The target is the acetolactate synthase small subunit from Verrucomicrobiota.

Target sequence: MNASTIAQTHIIDLRVRNHPGVMSHITGLFARRAFNLEAILCVPVSGNDESRMLLLVNDTPKLEQIERQLAKLHDVLAVRQRTDLPPDYFERLGKSI

Starting antibody Fv, with heavy (HC) and light (LC) chains each numbered sequentially: VH: EVQLVQSGAEVKKPGASVKVSCKASGYTFADFAIHWVRQAPGQGLEWIGYIFPYKGTTTYARKFQGRVTMTADTSTSTVYMELSSLRSEDTAVYYCARPSLLPFEAFAYWGQGTLVTVSS VL: DVQVTQSPSSLSASVGDRVTITCRSSQSITTSYRFDDLSWYLHKPGKAPQLLIYEAYLRASGVPDRFSGSGSGTDFTLTISSLQPEDFATYYCQQFKDDLGTFGQGTKVEIK

Modelled complex:
Amino acid sequence: MNASTIAQTHIIDLRVRNHPGVMSHITGLFARRAFNLEAILCVPVSGNDESRMLLLVNDTPKLEQIERQLAKLHDVLAVRQRTDLPPDYFERLGKSI
Amino acid sequence: EVQLVQSGAEVKKPGASVKVSCKASGYTFADFAIHWVRQAPGQGLEWIGYIFPYKGTTTYARKFQGRVTMTADTSTSTVYMELSSLRSEDTAVYYCARPSLLPFEAFAYWGQGTLVTVSS
Amino acid sequence: DVQVTQSPSSLSASVGDRVTITCRSSQSITTSYRFDDLSWYLHKPGKAPQLLIYEAYLRASGVPDRFSGSGSGTDFTLTISSLQPEDFATYYCQQFKDDLGTFGQGTKVEIK
Repeated sequence: MNASTIAQTHIIDLRVRNHPGVMSHITGLFARRAFNLEAILCVPVSGNDESRMLLLVNDTPKLEQIERQLAKLHDVLAVRQRTDLPPDYFERLGKSI
Repeated sequence: EVQLVQSGAEVKKPGASVKVSCKASGYTFADFAIHWVRQAPGQGLEWIGYIFPYKGTTTYARKFQGRVTMTADTSTSTVYMELSSLRSEDTAVYYCARPSLLPFEAFAYWGQGTLVTVSS
Repeated sequence: DVQVTQSPSSLSASVGDRVTITCRSSQSITTSYRFDDLSWYLHKPGKAPQLLIYEAYLRASGVPDRFSGSGSGTDFTLTISSLQPEDFATYYCQQFKDDLGTFGQGTKVEIK
């Protein structure tokens, strides 16, 4: 199997309010759609008012719909796909911890 | 700590080429792009382009297309920026820069700068 | 290509003044839902630039809260609420849309 051709993943970049429950709402969205989150990074930005989330997901025809639903969540401030990160970004990050 | 250490100052004649190095340490070299930015005397900052060492992927500003080549050597954790067909207006301090973990487009770490002088 | 233009090119101010610098892009740099890759840097002669603001309004680590950014789309502003002696420098905005970066021409903030 050629990894560059078949193992396509996407990274969704979110800025979120740092409120109780925001992580649960985001992960719950994926769970309700039976769509697996392969990795999650969440770190604070600009003090403690906001957090950055990166979500690793496998390719799906529903990806744009998922992005729209994420954008509708109260505590989600910004959403985009990242195409400038290597496919094994999370694997490498996990090894450094 | 993240460090970017650049090669020393260069003096070149018009029409020559210069190759400036930027040695990275304190992080996993392949995980971050290295950008190049220059400042000519009395001028503002100018973005040249970047190389992403992961696959050697490069993107150059239109002004530098055809004259700049960036390469990466993973065995030494070093990127190189080569500028050819030098002109006097290429006299500048050249910086390498790396983004923070997030976002990839904001440069938190900078090399010390390399003065390149092109004199006729 | 996206171009960015700063205003003013220079200004004179006193310690304690509120300073406002604007950056305008030639086209909207907003991507997807509310992302604006617009950064602000402080630059002093003989030193490397220092990141102040990224994504239009987020302060970089260690940057004092007197620095704030705002704006979206094509119009962006850096505000220094109370100018300090160490803030006399040249300020640059930078956009990074579609994998291509462009710096503004700079705004020199001088002591009055």

Every structure and binding outcome here comes from computation rather than experiment.

## Round 1: HC 52, LC 32 and 35

Three mutations come together: F to Y at HC position 52, S to Q at LC position 32, and F to E at LC position 35. On the target, HC F52 touches P86, LC S32 touches R80, and LC F35 lies against D13, A78, V79 and R80.

The trio greatly weakens predicted affinity and is dropped. The variant cannot be placed reliably, so its contacts are unknown. Putting a carboxylate near target D13 in place of a well-packed ring is a plausible cause, but no mutation is isolated.

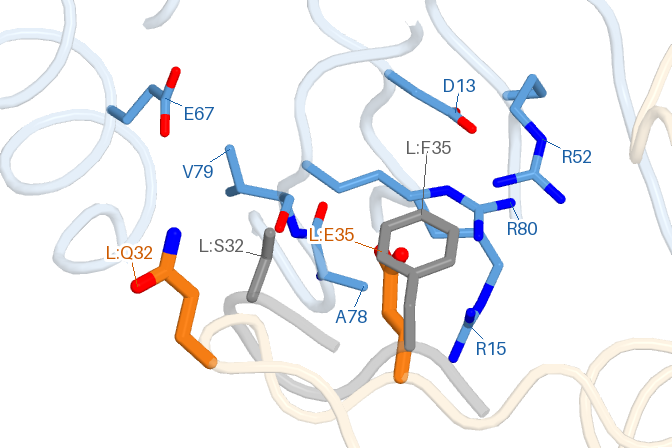
LC F35 to E and S32 to Q are overlaid on the earlier pose near target D13, V79 and R80, with old side chains gray, new ones orange and target residues blue. The close-ups each come from a single predicted structure, whose polar contacts are dashed; a bond that most other predictions lack is treated as absent in the text.

## Round 2: LC 32

The mutation is S to K at LC position 32, in CDR-L1, where serine rests against target R80.

This variant is predicted to be a far better binder than the running best, and replaces it. The lysine forms a salt bridge with target E64, while LC F35 gains contact with target R15. The long, positive side chain probably helps by reaching an acid that serine cannot.

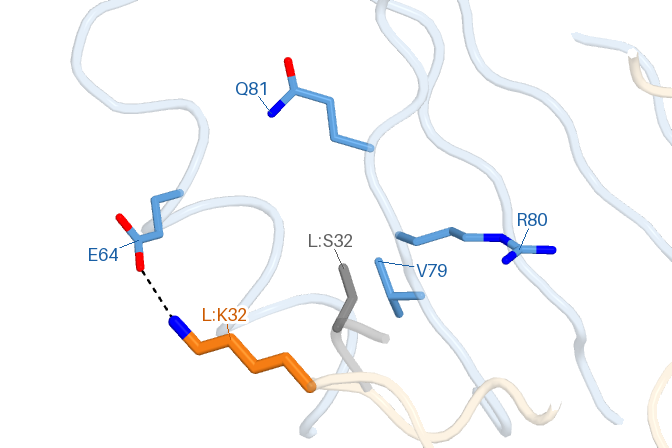
LC S32 to K is shown with target E64 and R80.

## Round 3: LC 34

Next is R to G at LC position 34. The arginine touches target A78 and hydrogen-bonds to the backbone of target A71, V76 and L77.

The computed effect on binding is neutral, so the running best stands. Glycine only grazes target R15, L77 and A78. Arginine's hydrogen bonds may barely repay the cost of immobilizing and desolvating it.

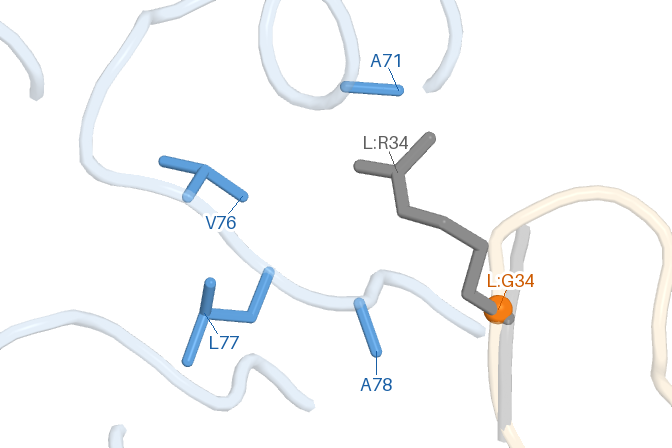
LC R34 to G is shown with target A71, V76, L77 and A78.

## Round 4: HC 30

In CDR-H1, A to W at HC position 30 replaces a residue that only brushes target P86 and R92.

The mutation leaves predicted affinity about where it was and is not kept. Tryptophan stays just as peripheral. Elsewhere, HC F32 and L101 gain contact with target L85, and HC L101 makes a backbone hydrogen bond to target R82, without evident benefit.

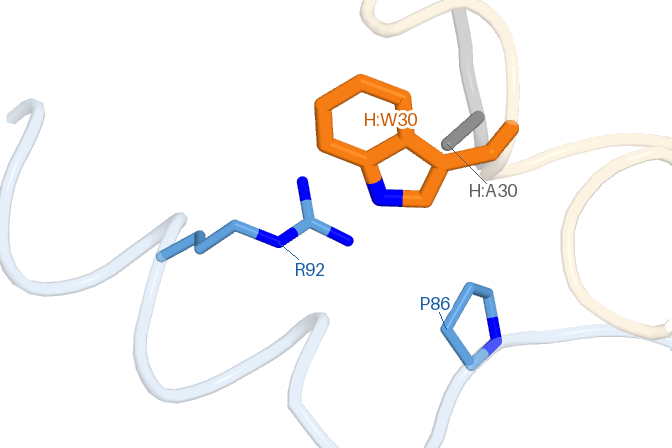
HC A30 to W is shown with target P86 and R92.

## Round 5: HC 104

The mutation is F to P at HC position 104, in CDR-H3. Phenylalanine makes only glancing contact with target R82 and D84.

The variant is modelled as a better binder and becomes the running best. Proline packs against target R82, while HC L101 gains contact with target L54 and L85 and a backbone hydrogen bond to target R82. Proline's restricted backbone may settle the loop, although two of those HC L101 contacts also appear in round 4 without helping.

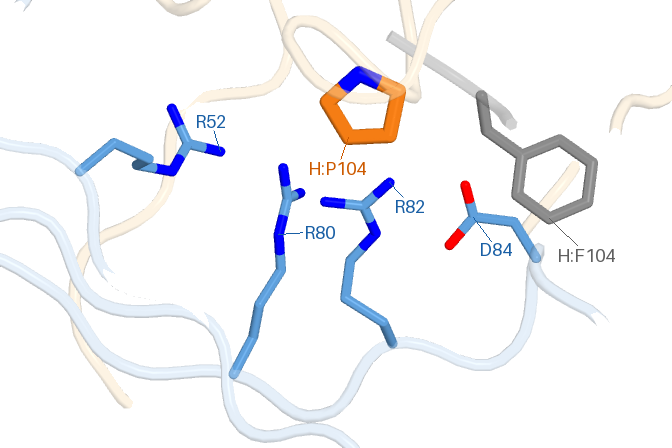
HC F104 to P is shown with target R82 and D84.

## Round 6: HC 55

In CDR-H2, K to Y at HC position 55 replaces a lysine with no consistent target contact.

Judged against the running best, the predicted effect is neutral, and lysine stays. Tyrosine merely skims target P87, probably too lightly to matter.

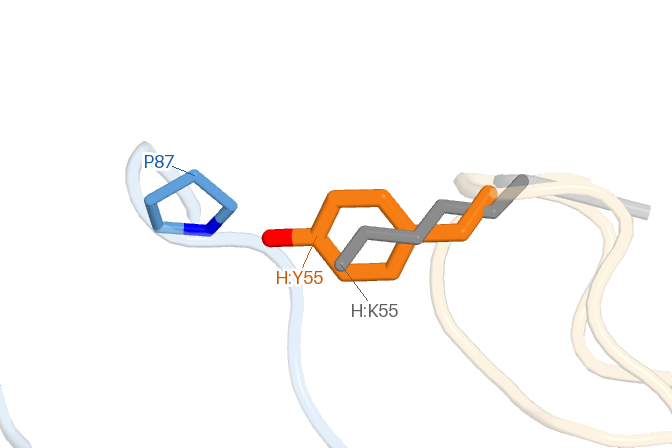
HC K55 to Y is shown with target P87.

## Round 7: HC 30

The mutation is A to T at HC position 30, where alanine scarcely reaches target P86.

Expected affinity is essentially unchanged, and alanine stays. Threonine makes the same marginal contact. With small, polar and bulky residues faring alike, this position seems to contribute little.

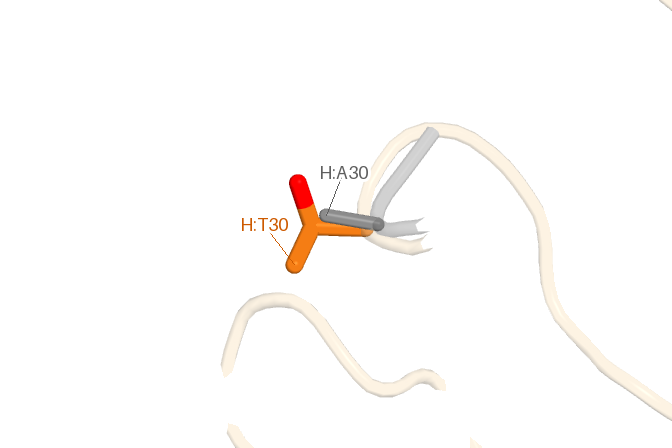
HC A30 to T is shown, with no target residue near enough to draw.

## Round 8: HC 52, 100 and 104

The HC takes F to A at position 52, S to N at position 100, and P to G at position 104. HC F52 covers target D84, L85 and P86. HC S100 grazes target R82, and HC P104 packs against it.

The variant is predicted to bind worse than the running best and is dropped. Alanine and asparagine hold no lasting contacts, and glycine hardly reaches target R82. HC D31 also loses contact with target P86, and LC F35 with target R52. Lost packing and a looser loop could both contribute.

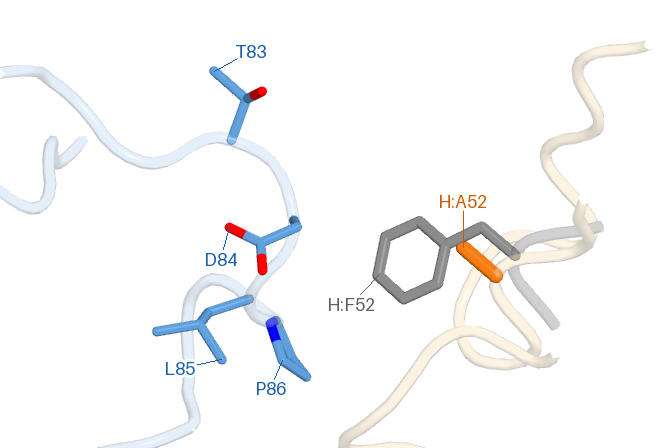
HC F52 to A is shown with target D84, L85 and P86.

## Round 9: HC 103 and 105, LC 34

This round combines P to I at HC position 103, E to K at HC position 105, and R to G at LC position 34. HC P103 has no stable contact, HC E105 forms a salt bridge with target R80, and LC R34 holds the contacts described in round 3.

The computed effect on binding is an improvement, and all three enter the running best. Isoleucine stays clear of the target, lysine only brushes target R80, and glycine grazes target L77 and A78, so their own contacts do not explain the gain. HC L102, however, gains packing with target V43 and a backbone hydrogen bond to target R52, which LC F35 stops touching. CDR-H3 may sit more favorably, but no single mutation can take the credit.

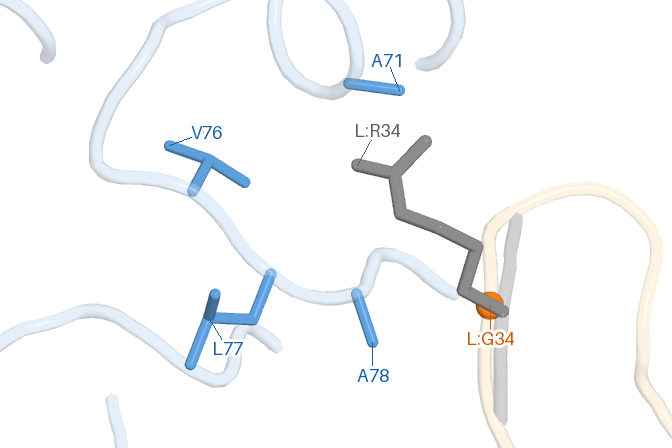
LC R34 to G is shown with target A71, V76, L77 and A78.

## Round 10: HC 101, 104 and 105

The HC takes L to V at position 101, P to Y at position 104, and K to Y at position 105. HC L101 nestles against target L54, L85 and Y89, with a backbone hydrogen bond to target R82. HC P104 touches that same arginine, and HC K105 skims target R80.

The combination weakens predicted affinity and is discarded. Valine keeps the hydrogen bond and target Y89 but loses both leucines. HC Y104 lies against target R80, R82 and D84, HC Y105 has no consistent partner, and LC L58 loses target R15. Reduced hydrophobic packing or the loss of proline's rigidity may be responsible.

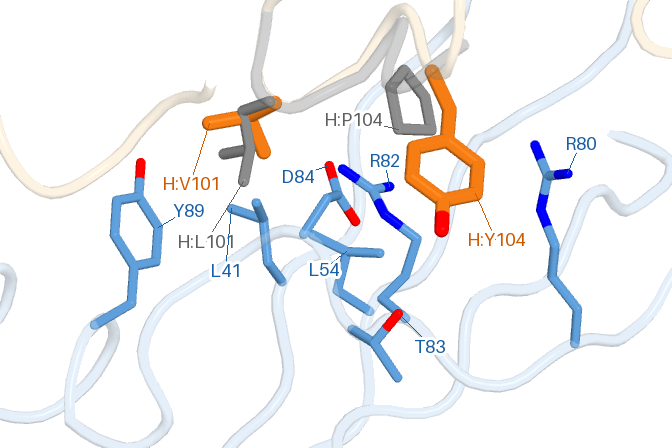
HC L101 to V and P104 to Y are shown with target L54, R82 and Y89.

## Round 11: HC 102

The mutation is L to D at HC position 102. Leucine contacts target V43 and R52, with a backbone hydrogen bond to the latter.

The variant is predicted to bind about as well as the running best and is not adopted. Aspartate loses target V43 but keeps the target R52 contacts and adds a salt bridge there, apparently an even trade.

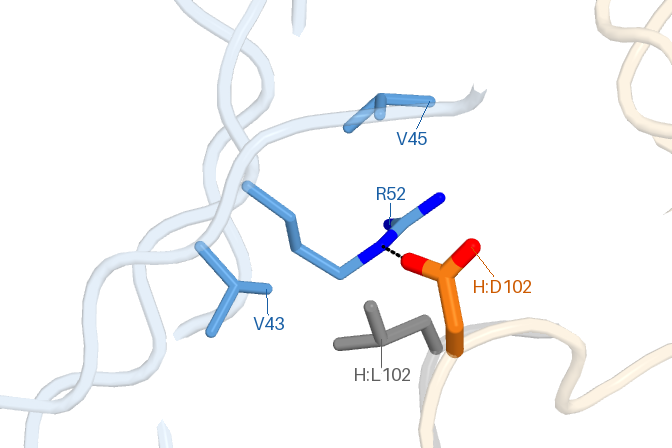
HC L102 to D is shown with target V43 and R52.

## Round 12: HC 52

Here F to Q at HC position 52 replaces the ring lying across target D84, L85 and P86.

The modelled effect on binding is neutral, and phenylalanine stays. Glutamine hydrogen-bonds to the backbone of target D84, which may offset the lost packing.

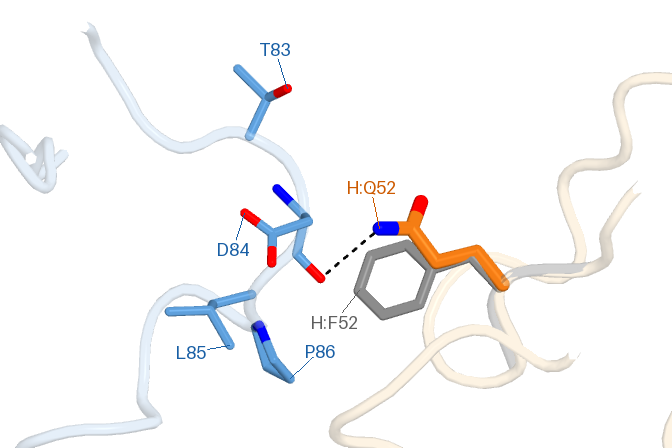
HC F52 to Q is shown with target D84, L85 and P86.

## Round 13: HC 31

The mutation is D to V at HC position 31. Aspartate touches target P86 and Y89 and forms a salt bridge with target R92.

Predicted affinity holds about level, and aspartate stays. Valine preserves the packing without the salt bridge, suggesting that this charge pair adds little, as is common where water competes.

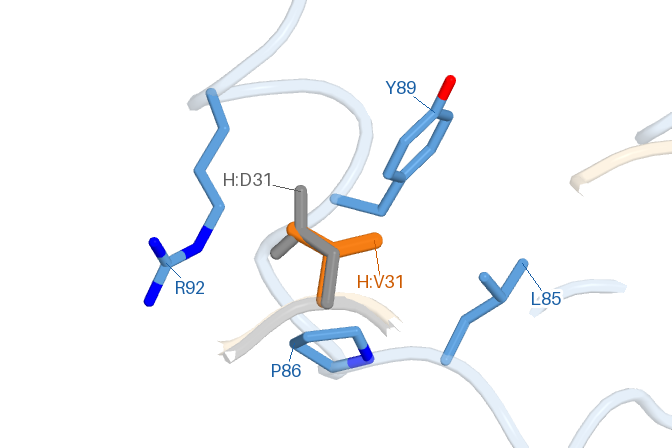
HC D31 to V is shown with target P86, Y89 and R92.

## Round 14: LC 57

In CDR-L2, Y to D at LC position 57 replaces a tyrosine that packs against and hydrogen-bonds to target R15 and E50.

The variant is expected to bind about as well as the running best and is not kept. Aspartate forms a salt bridge with target R15 but sits near the negative target E50, while LC E55 gains a backbone hydrogen bond to target R15. These gains may balance the repulsion and lost packing.

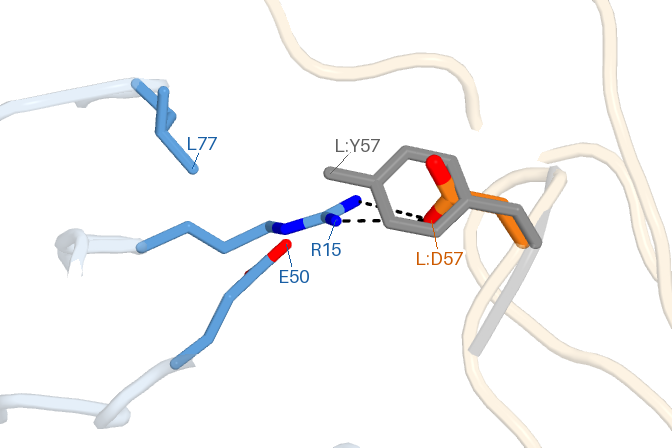
LC Y57 to D is shown with target R15 and E50.

## Round 15: LC 58

The mutation is L to Q at LC position 58, where leucine leans on target R15.

The computed effect is neutral, and leucine stays. Glutamine hydrogen-bonds to target E50 instead, and LC F35 regains target R52, plausibly compensating for the lost contact.

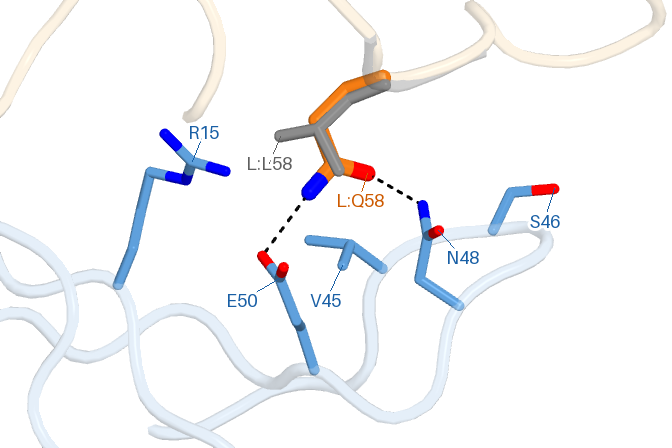
LC L58 to Q is shown with target R15 and E50.

## The resulting design

The overall best is the round 9 design, predicted to bind far better than the start. It carries HC I103, P104 and K105 with LC K32 and G34.

Final sequence: VH: EVQLVQSGAEVKKPGASVKVSCKASGYTFADFAIHWVRQAPGQGLEWIGYIFPYKGTTTYARKFQGRVTMTADTSTSTVYMELSSLRSEDTAVYYCARPSLLIPKAFAYWGQGTLVTVSS VL: DVQVTQSPSSLSASVGDRVTITCRSSQSITTKYGFDDLSWYLHKPGKAPQLLIYEAYLRASGVPDRFSGSGSGTDFTLTISSLQPEDFATYYCQQFKDDLGTFGQGTKVEIK

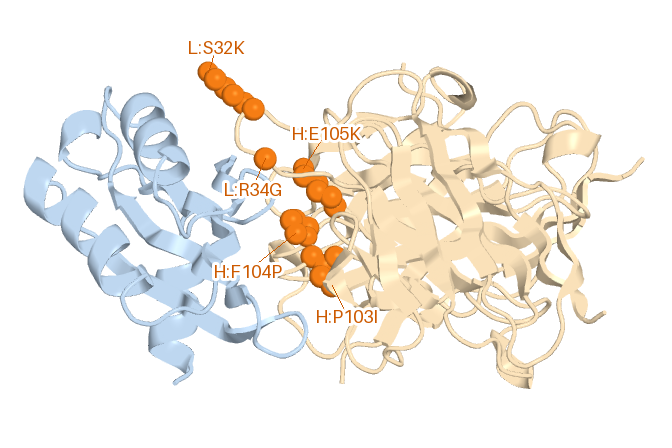
The whole complex shows the target in pale blue and the binder in pale orange, with side chains that differ from the start as orange spheres.

## What this target wants

The predictions most clearly favor lysine at LC 32, paired with target E64, and proline at HC 104, against target R82. They also favor HC I103, HC K105 and LC G34 as a set.

In the modelled interface, aromatic LC Y33 and F35 cover the region around target V79, and HC L101 supplies hydrophobic packing against target L54, L85 and Y89. HC Y54 rests on target P86 and P87, while acidic LC D37 and E55 meet the target's R15, R52 and R80 cluster. None of these is mutated alone, so their importance is inferred.

HC 31, 52 and 102 and LC 57 and 58 each tolerate a substitute that keeps or replaces contacts, while extra bulk at HC 30 or 55 brings no predicted gain. With the caution that the evidence comes from combined mutations, the predictions favor avoiding an acid at LC 35, alanine at HC 52, a shorter side chain at HC 101, and loss of proline at HC 104.